# Designing a Minibinder against a NUDIX Domain-Containing Protein

The target is a NUDIX domain-containing protein from candidate phyla bacteria.

Target sequence: MIIDNPEEVLDLVNEHDVVVGTILRAEVPQLAATSKGFVRAVGVFLQNSKKQLFVPARSLHKKLLPGAYDFSAAGHVASGQSYIEAAVQETAEELNIQLNTSSFRLIGTLAPLNGIPYFNHIFIVEYEETPLYNKEDFYKAEWLYPEELIESIKSGHPAKQVILPALKLL

Starting binder sequence: MKTLGEFLEDLEYEIEEIAEDVIEENESDSQDVKVNKLASLLSEFAKKNDADVTEEEIRNLAKAIVALMSMGDDFLSLFYDS

Predicted structure:
């Protein structure tokens, strides 16, 4: 997403991932403080036939985690949207690749961990070509084997906090 | 008084400095001890900023921050989506 939308409406869910209300995107950090519920997110990895993952690095100008490894595409699930619809939408918006839902394989889910207020569904999309990624969001991108990605993170390369748990689902 | 949201905006800017001693210094401390120390510092920060936040909210924030740091994660992600 090139521009954050703090007024975007998300579904508020309980510990069983059941919708119990709504919340604004800007209010999500408050959930860590209040324990009043959770929101939903998706992470998408493109994977080529060699089993490498397409791994962008966040723009060096981002406030949050500059230069960090990220999913190929990721974002919050909007109110009324399903996880897979969000995965399709984020892939189209961030990678300029329009695919239908049949292209996305759910490899697992990550429950909220340690007071961190979101569920995450992790998808693989088989895709060979390097996408035209949005340079405002990412300053570089690499095709990496999962083992290379893990080793780079363990050696000190910044990464979004959910990346390592997501890699364990592979 | 500042709201929880306004408090979190202030905290985002300062949290690395506030948490430094708790999170980086004492590997032998249990997570409960780290949470208690950080909650105390967050309470002082809330008072300094005239924030209307409860002790429960402060403790929950401290738990999330300590958990993220114990996993080697960047706890600033708590303040921003993707």
């Amino acid at each position: 997403m090139i521009i954050d939308n703090p007024e975007e409406v998300l579904d508020l869910v309980n510990e069983h991932d059941v919708v119990v209300g709504t919340i604004l995107r800007a209010e999500v950090p408050q959930l860590a403080a209040t324990s009043k519920g959770f929101v939903r997110a998706v992470g998408v990895f493109l994977q080529n036939s060699k089993k490498q993952l397409f791994v962008p690095a966040r723009s060096l100008h981002k406030k949050l985690l500059p230069g960090a490894y990220d999913f190929s595409a990721a974002g919050h699930v909007a109110s009324g949207q399903s996880y897979i619809e969000a995965a399709v939408q984020e892939t189209a918006e961030e990678l300029n690749i329009q695919l239908n839902t049949s292209s996305f394989r759910l490899i697992g889910t990550l429950a909220p961990l340690n007071g961190i207020p979101y569920f995450n569904h992790i998808f693989i999309v088989e895709y060979e070509e390097t996408p035209l990624y949005n340079k405002e969001d990412f300053y570089k991108a690499e095709w990496l084997y999962p083992e290379e990605l893990i080793e780079s993170i363990k050696s000190g390369h910044p990464a979004k906090q959910v990346i390592l748990p997501a890699l364990k689902l592979l | 008084m500042k709201t929880l949201g306004e408090f979190l905006e202030d905290l985002e800017y300062e949290i690395e400095e506030i948490a430094e001693d708790v999170i980086e210094e004492n590997e032998s401390d249990s997570q409960d001890v780290k949470v208690n120390k950080l909650a105390s510092l967050l309470s002082e920060f809330a008072k300094k900023n005239d924030a209307d936040v409860t002790e429960e909210e402060i403790r929950n924030l401290a738990k999330a921050i300590v958990a993220l740091m114990s996993m080697g994660d960047d706890f600033l992600s708590l303040f921003y989506d993707s």

Every structure and every binding effect described here is a computational prediction; none has been measured in a laboratory.

## Helix 4: The Aromatic at Position 79

The first mutant carries Phe79Tyr, in helix 4 of the binder. The mutation is predicted to be beneficial, by a plain margin, and Tyr79 enters the working design. Phe79 makes only slight contact with the target's Pro29, whereas Tyr79 packs firmly against it in a somewhat shifted pose. A likely reason is that tyrosine keeps the aromatic ring while its hydroxyl tolerates the watery edge of an interface.

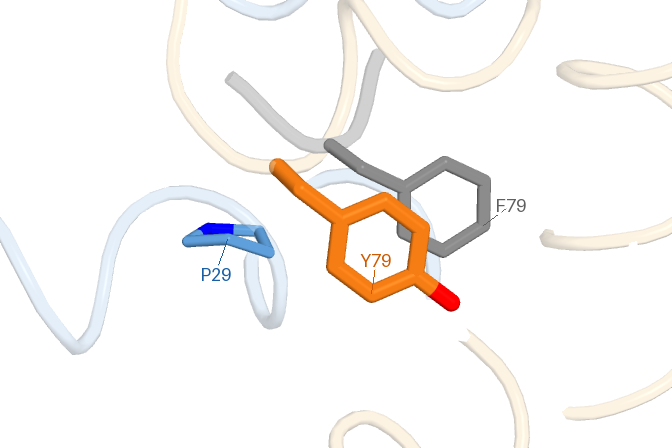
Close-up of Phe79Tyr, with the old side chain in gray, the new one in orange and the target's Pro29 in blue. In every panel, a dashed line is a polar contact in that particular model; the description keeps to bonds found in a majority of the models.

## Helix 3: The Face toward Ala32 and Ala33

The next mutant, Asn60Asp, changes a residue in helix 3 of the binder. It is expected to reduce affinity severely, so Asn60 stays. In the working design, the Asn60 side chain hydrogen-bonds to the backbone of the target's Ala33 and to Ser35, and also packs on Ala33. With aspartate, the model finds no reliable placement. Asparagine's amide can both donate and accept hydrogen bonds, while a charged carboxylate can only accept them, which may be why so small a change costs so much.

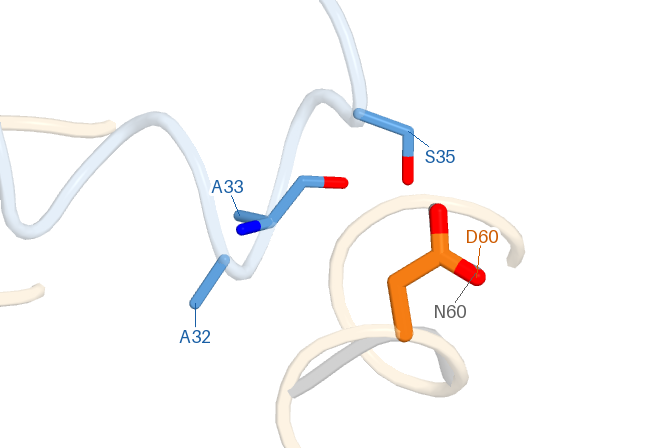
Close-up of Asn60Asp, with the variant laid onto the earlier design's pose, beside the target's Ala32, Ala33 and Ser35.

Glu57Asp lies one turn earlier on the same helix. This mutation too is predicted to be strongly deleterious, and the working design keeps Glu57. The glutamate packs against the target's Ala33; the aspartate variant has no dependable pose. Charge is unchanged, so the shorter side chain is the plausible culprit, perhaps because it reaches the alanine less well.

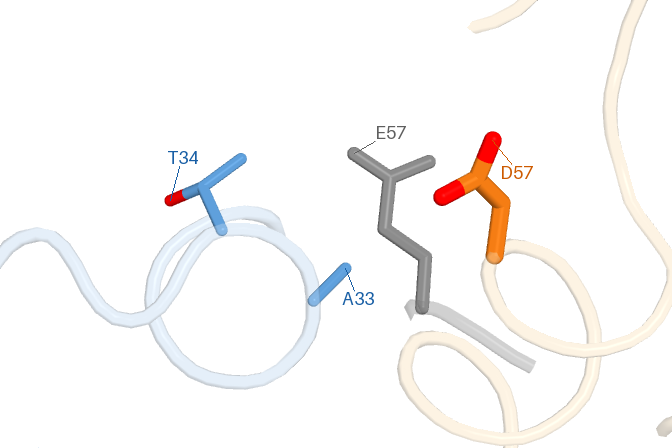
Close-up of Glu57Asp beside the target's Ala33 and Thr34.

A double mutant combines Leu61Phe and Leu68Tyr, both in helix 3. Together they are expected to reduce affinity by a large margin, and neither is kept. Leu61 packs on the target's Ala32 and Ala33, and Leu68 on its Ile116; neither replacement is placed with confidence. Both new side chains are bulkier and aromatic, which may suit these contacts poorly, but the pair cannot show which mutation does the harm.

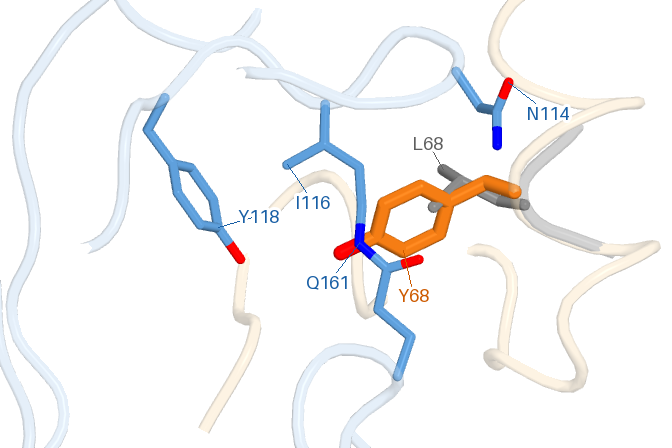
Close-up of Leu68Tyr, with the variant laid onto the earlier design's pose, beside the target's Asn114, Ile116, Tyr118 and Gln161.

Leu61Glu tests position 61 alone. The mutant is predicted to be strongly deleterious, and Leu61 remains. The leucine sits against two small, nonpolar target residues, Ala32 and Ala33, and the glutamate variant yields no trustworthy pose. Placing a negative charge against a nonpolar patch is a reasonable explanation.

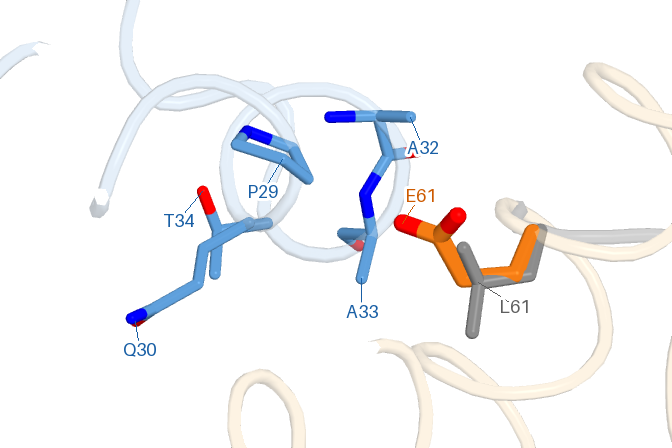
Close-up of Leu61Glu, with the variant laid onto the earlier design's pose, beside the target's Pro29, Gln30, Ala32, Ala33 and Thr34.

## The C-Terminal Loop and Helix 3

Tyr80Phe moves to the loop after helix 4. Removing this hydroxyl is predicted to be deleterious, though not drastically, and Tyr80 is retained. Both aromatics pack on the target's Leu64, so the direct contact does not explain the result. The pose shifts, however: the binder's Glu16 gains a salt bridge with the target's Lys63, while Glu57 loses its packing on Ala33 and Leu61 its packing on Ala32.

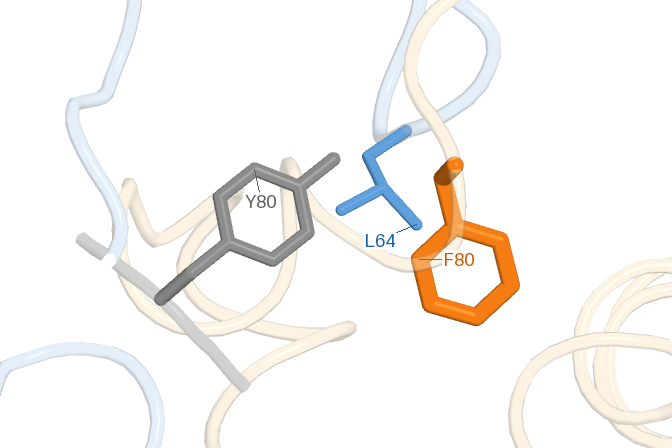
Close-up of Tyr80Phe, with the old binder laid onto the new pose, beside the target's Leu64.

Leu68Trp returns to helix 3, this time as a single mutation. It is expected to reduce affinity, by a plain rather than a large margin, and Leu68 stays. The leucine's packing on the target's Ile116 disappears, and the tryptophan settles into no steady contact of its own as the pose shifts. Sheer size is the likeliest problem.

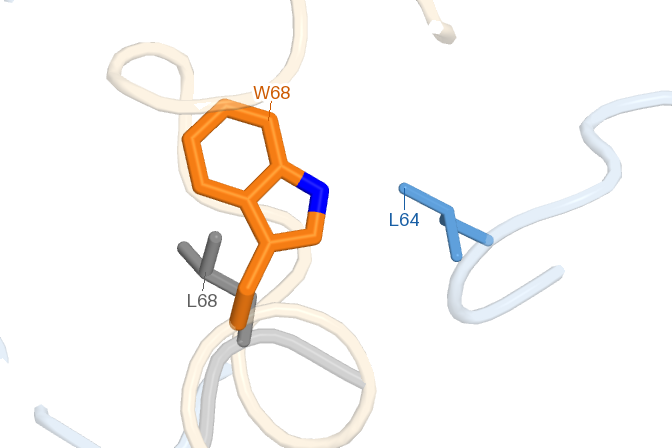
Close-up of Leu68Trp, with the old binder laid onto the new pose, beside the target's Leu64.

Leu61Arg puts a positive charge where glutamate has already put a negative one. The prediction is again strongly deleterious, and the working design does not change. The leucine's packing on the target's Ala32 and Ala33 has no confident replacement. Since either sign of charge fails here, the inference is that the position needs a nonpolar side chain.

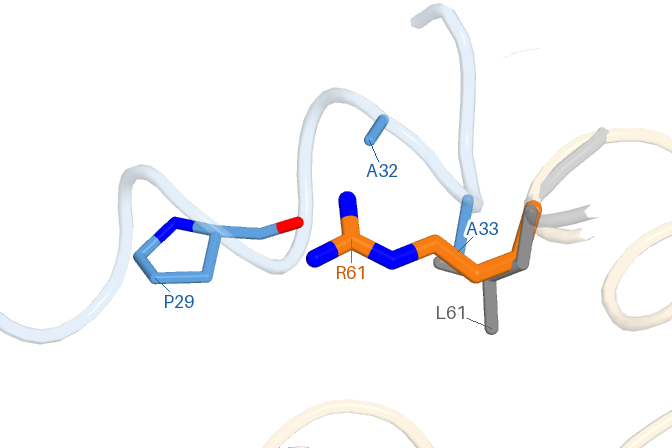
Close-up of Leu61Arg, with the variant laid onto the earlier design's pose, beside the target's Pro29, Ala32 and Ala33.

Another double mutant joins Asn60Gln in helix 3 to Leu78Glu in helix 4. The combination is expected to reduce affinity greatly and is set aside. Asn60 holds its hydrogen bonds to Ser35 and the backbone of Ala33 on the target, while Leu78 packs on the target's Ala32. Neither new residue has a confident placement. Glutamine keeps the amide but is longer, and glutamate brings charge to a nonpolar contact; either could be responsible.

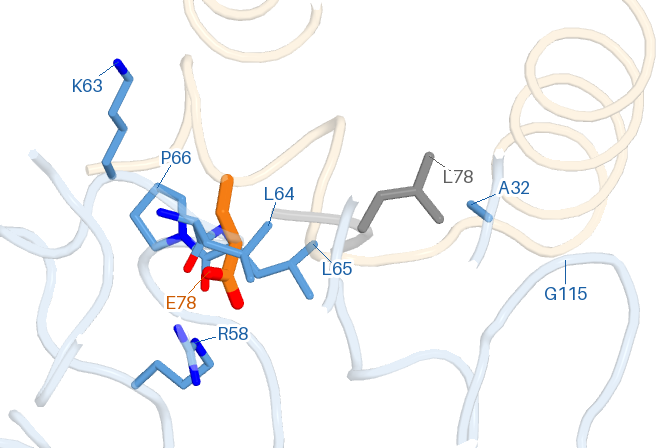
Close-up of Leu78Glu, with the variant laid onto the earlier design's pose, beside the target's Ala32, Arg58, Lys63, Leu64, Leu65, Pro66 and Gly115.

The next mutant pairs Met71Asn, near the end of helix 3, with Tyr80Gly in the C-terminal loop. This pair is predicted to be strongly beneficial, and both mutations join the working design. Met71 packs on the target's Asn114 and Gln161; Asn71 keeps only Gln161, a polar partner for a polar side chain. Gly80 gives up the tyrosine's packing on Leu64, but its backbone now hydrogen-bonds to the target's Arg25 and Tyr118. Glycine's lack of a side chain may allow that close approach, although the gain belongs to the pair. As the pose shifts, the binder's Asp21 also forms a salt bridge with the target's Lys63.

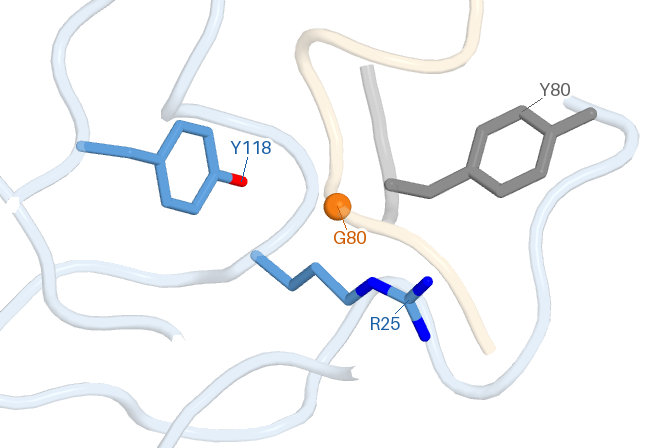
Close-up of Tyr80Gly, with the old binder laid onto the new pose, beside the target's Arg25 and Tyr118.

Glu57Ile in helix 3 is now combined with Ser82Lys at the binder's C-terminus. The double mutant is predicted to be strongly deleterious, and neither mutation is carried forward. Ile57 makes only slight contact with the target's Ala33, where Glu57 packs well. Lys82 loses even the faint contacts Ser82 has with the target's Asp4, Arg25 and Glu94. Elsewhere, the salt bridge between the binder's Asp21 and the target's Lys63 is lost. The weaker packing at position 57 fits the outcome, but the two effects cannot be separated.

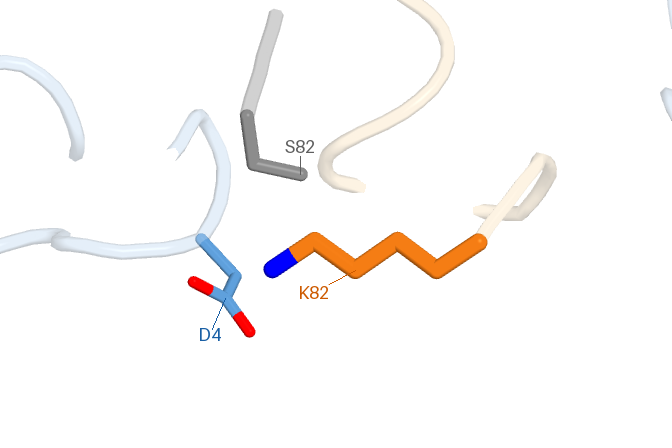
Close-up of Ser82Lys, with the old binder laid onto the new pose, beside the target's Asp4.

## Helix 1, Helix 4 and the Loops Nearby

Glu12Arg, in helix 1, comes together with Tyr79Phe, in helix 4. A large loss of affinity is expected, and the working design keeps Glu12 and Tyr79. Glu12 packs on the target's Met1, but Arg12 finds no steady partner. Tyr79 packs on the target's Met1, Ile3, Arg25, Ala26 and Pro29, with backbone hydrogen bonds to Arg25 and Tyr118; Phe79 keeps only the Pro29 packing. Losing the hydroxyl plausibly contributes, as the first mutant would suggest, yet Glu12Arg may share the blame.

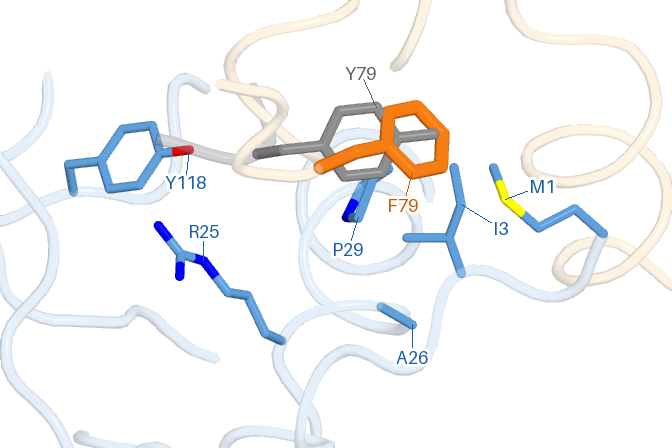
Close-up of Tyr79Phe beside the target's Met1, Ile3, Arg25, Ala26, Pro29 and Tyr118.

Position 12 changes again in the mutant Glu12Phe with Asp73Glu, the latter in the loop after helix 3. This pair is predicted to be strongly deleterious and is not adopted. Phe12 loses the contact with the target's Met1. Asp73 packs on the target's Lys160 and hydrogen-bonds to the backbone of Gln161, whereas Glu73 turns to Tyr118, packing and hydrogen-bonding there. The extra length of glutamate may explain the switch, but the new contacts do not make up for what the pair loses.

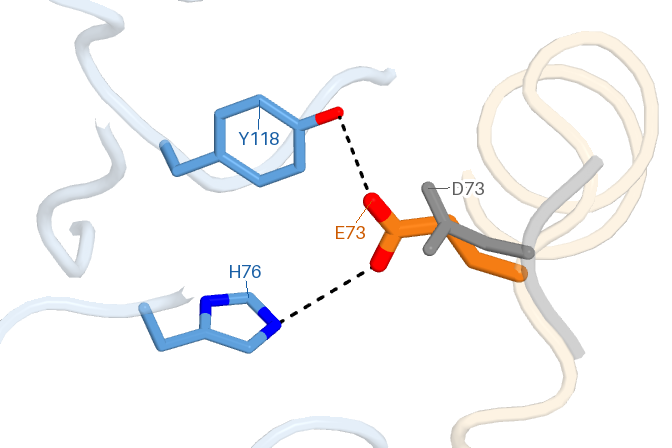
Close-up of Asp73Glu, with the old binder laid onto the new pose, beside the target's His76 and Tyr118.

Asp81Leu replaces an acidic residue in the C-terminal loop. The mutation is expected to reduce affinity sharply, so Asp81 remains. Asp81 forms a salt bridge with the target's Lys160, despite the like charge of the target's Asp70 nearby. Leu81 manages only a slight touch on the target's Asp4. Losing the charge pair is the simplest explanation.

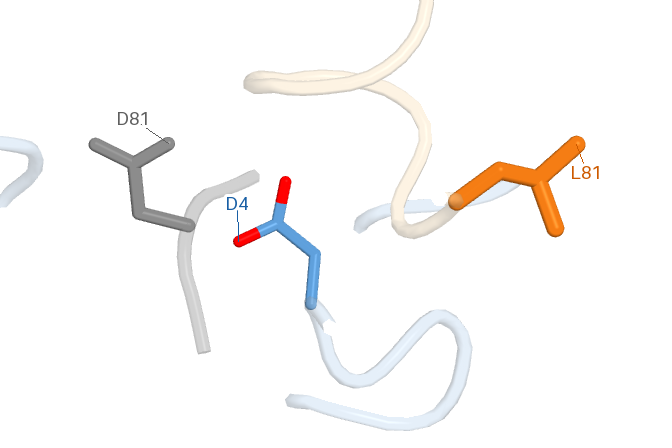
Close-up of Asp81Leu, with the old binder laid onto the new pose, beside the target's Asp4.

Gln31Arg lies in helix 2, where Gln31 has no steady contact with the target. Strongly deleterious is the prediction, and Gln31 is kept. Arg31 actually gains packing on the target's Asn114, and the binder's Glu20 gains a salt bridge with Lys63. Against this, Glu9 loses the target's Met1, while Glu20 and Ile23 lose their packing on Leu64. The contacts alone do not account for so large a drop.

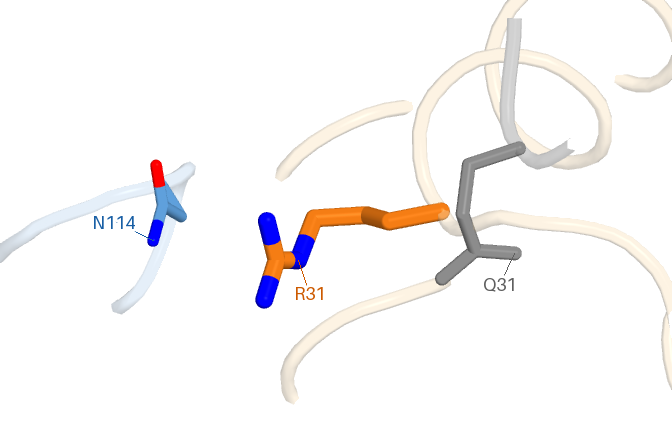
Close-up of Gln31Arg beside the target's Asn114.

## Helix 3: Positions 67 and 69

Ala67Gly removes a single methyl group from helix 3. It is nonetheless predicted to be strongly deleterious, and Ala67 stays. Ala67 packs on the target's Asn114, while Gly67 only grazes Ile116 and Gln161. Asp73 also loses its hydrogen bond to the backbone of Gln161. Glycine is known to make helices more flexible, which may add to the lost packing.

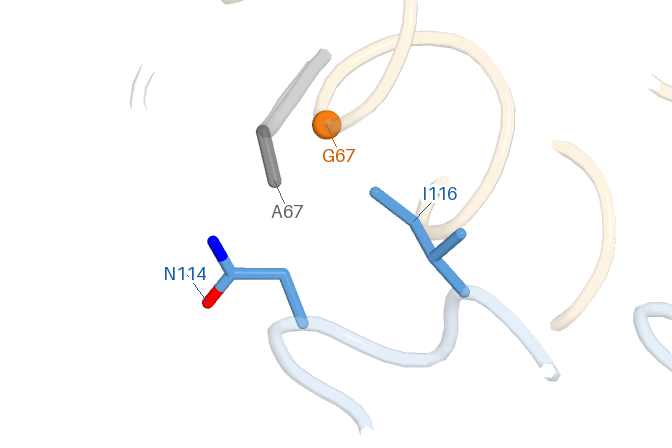
Close-up of Ala67Gly beside the target's Asn114 and Ile116.

Met69Phe, two residues along, is predicted to be beneficial, by a plain margin, and Phe69 enters the working design. Methionine and phenylalanine both pack on the target's Leu64, so the gain may come from the broader aromatic surface. The surroundings rearrange as well: the binder's Glu20 replaces Asp21 as the salt-bridge partner of Lys63, and Leu61 regains its packing on Ala32.

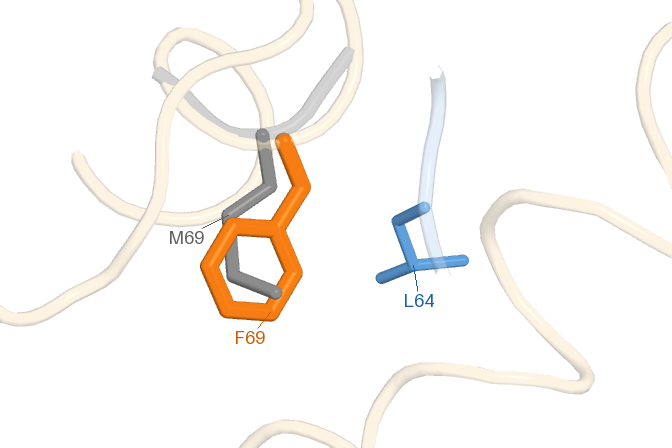
Close-up of Met69Phe beside the target's Leu64.

## The Final Design

The overall best is therefore the design carrying Phe79Tyr, Met71Asn, Tyr80Gly and Met69Phe, with a large predicted improvement over the start.

Final binder sequence: MKTLGEFLEDLEYEIEEIAEDVIEENESDSQDVKVNKLASLLSEFAKKNDADVTEEEIRNLAKAIVALFSNGDDFLSLYGDS

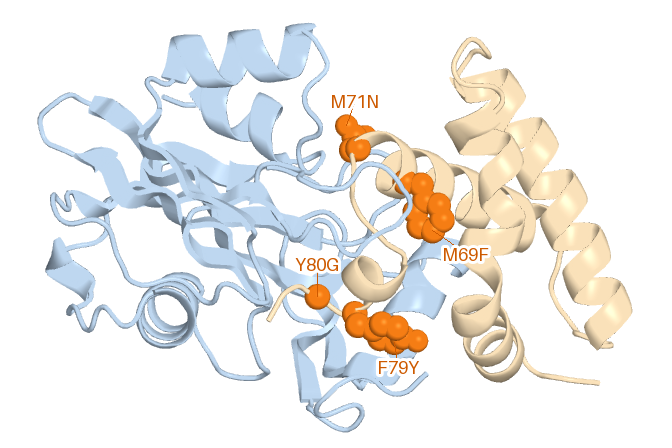
The whole final complex, with the target in pale blue, the binder in pale orange and the side chains that differ from the start as orange spheres.

## What This Target Wants from a Binder

The predictions favor a helix 3 that fits closely against the target's Ala32 and Ala33. Position 61 wants a nonpolar side chain: leucine serves, both charges fail, and phenylalanine remains unresolved because it is tested only in a pair. Position 60 wants asparagine, whose side chain bonds to Ser35 and the backbone of Ala33; aspartate fails alone, and glutamine fails in company. Glutamate is favored at 57 over the shorter aspartate, with isoleucine doubtful.

Farther along, leucine at 68 suits Ile116 better than tryptophan does, and alanine at 67 is favored over glycine. An aromatic at 69 suits Leu64. In helix 4, tyrosine at 79 reaches Ile3, Ala26 and Pro29, and leucine at 78 packs on Pro29. Glycine at 80 offers its backbone to Arg25 and Tyr118, and asparagine at 71 meets Gln161, although these two are credited only together.

The target's basic residues favor acidic partners: in the final model, Glu20 pairs with Lys63, Asp73 with Lys160 and Asp81 with Arg58. Glutamate at 12, beside Met1, is best left alone, though its replacements are tested only in pairs. What the predictions advise against is charge facing the alanines, oversized side chains at 68, loss of the acidic group at 81, and arginine at 31, even though the reason for that last penalty stays unclear.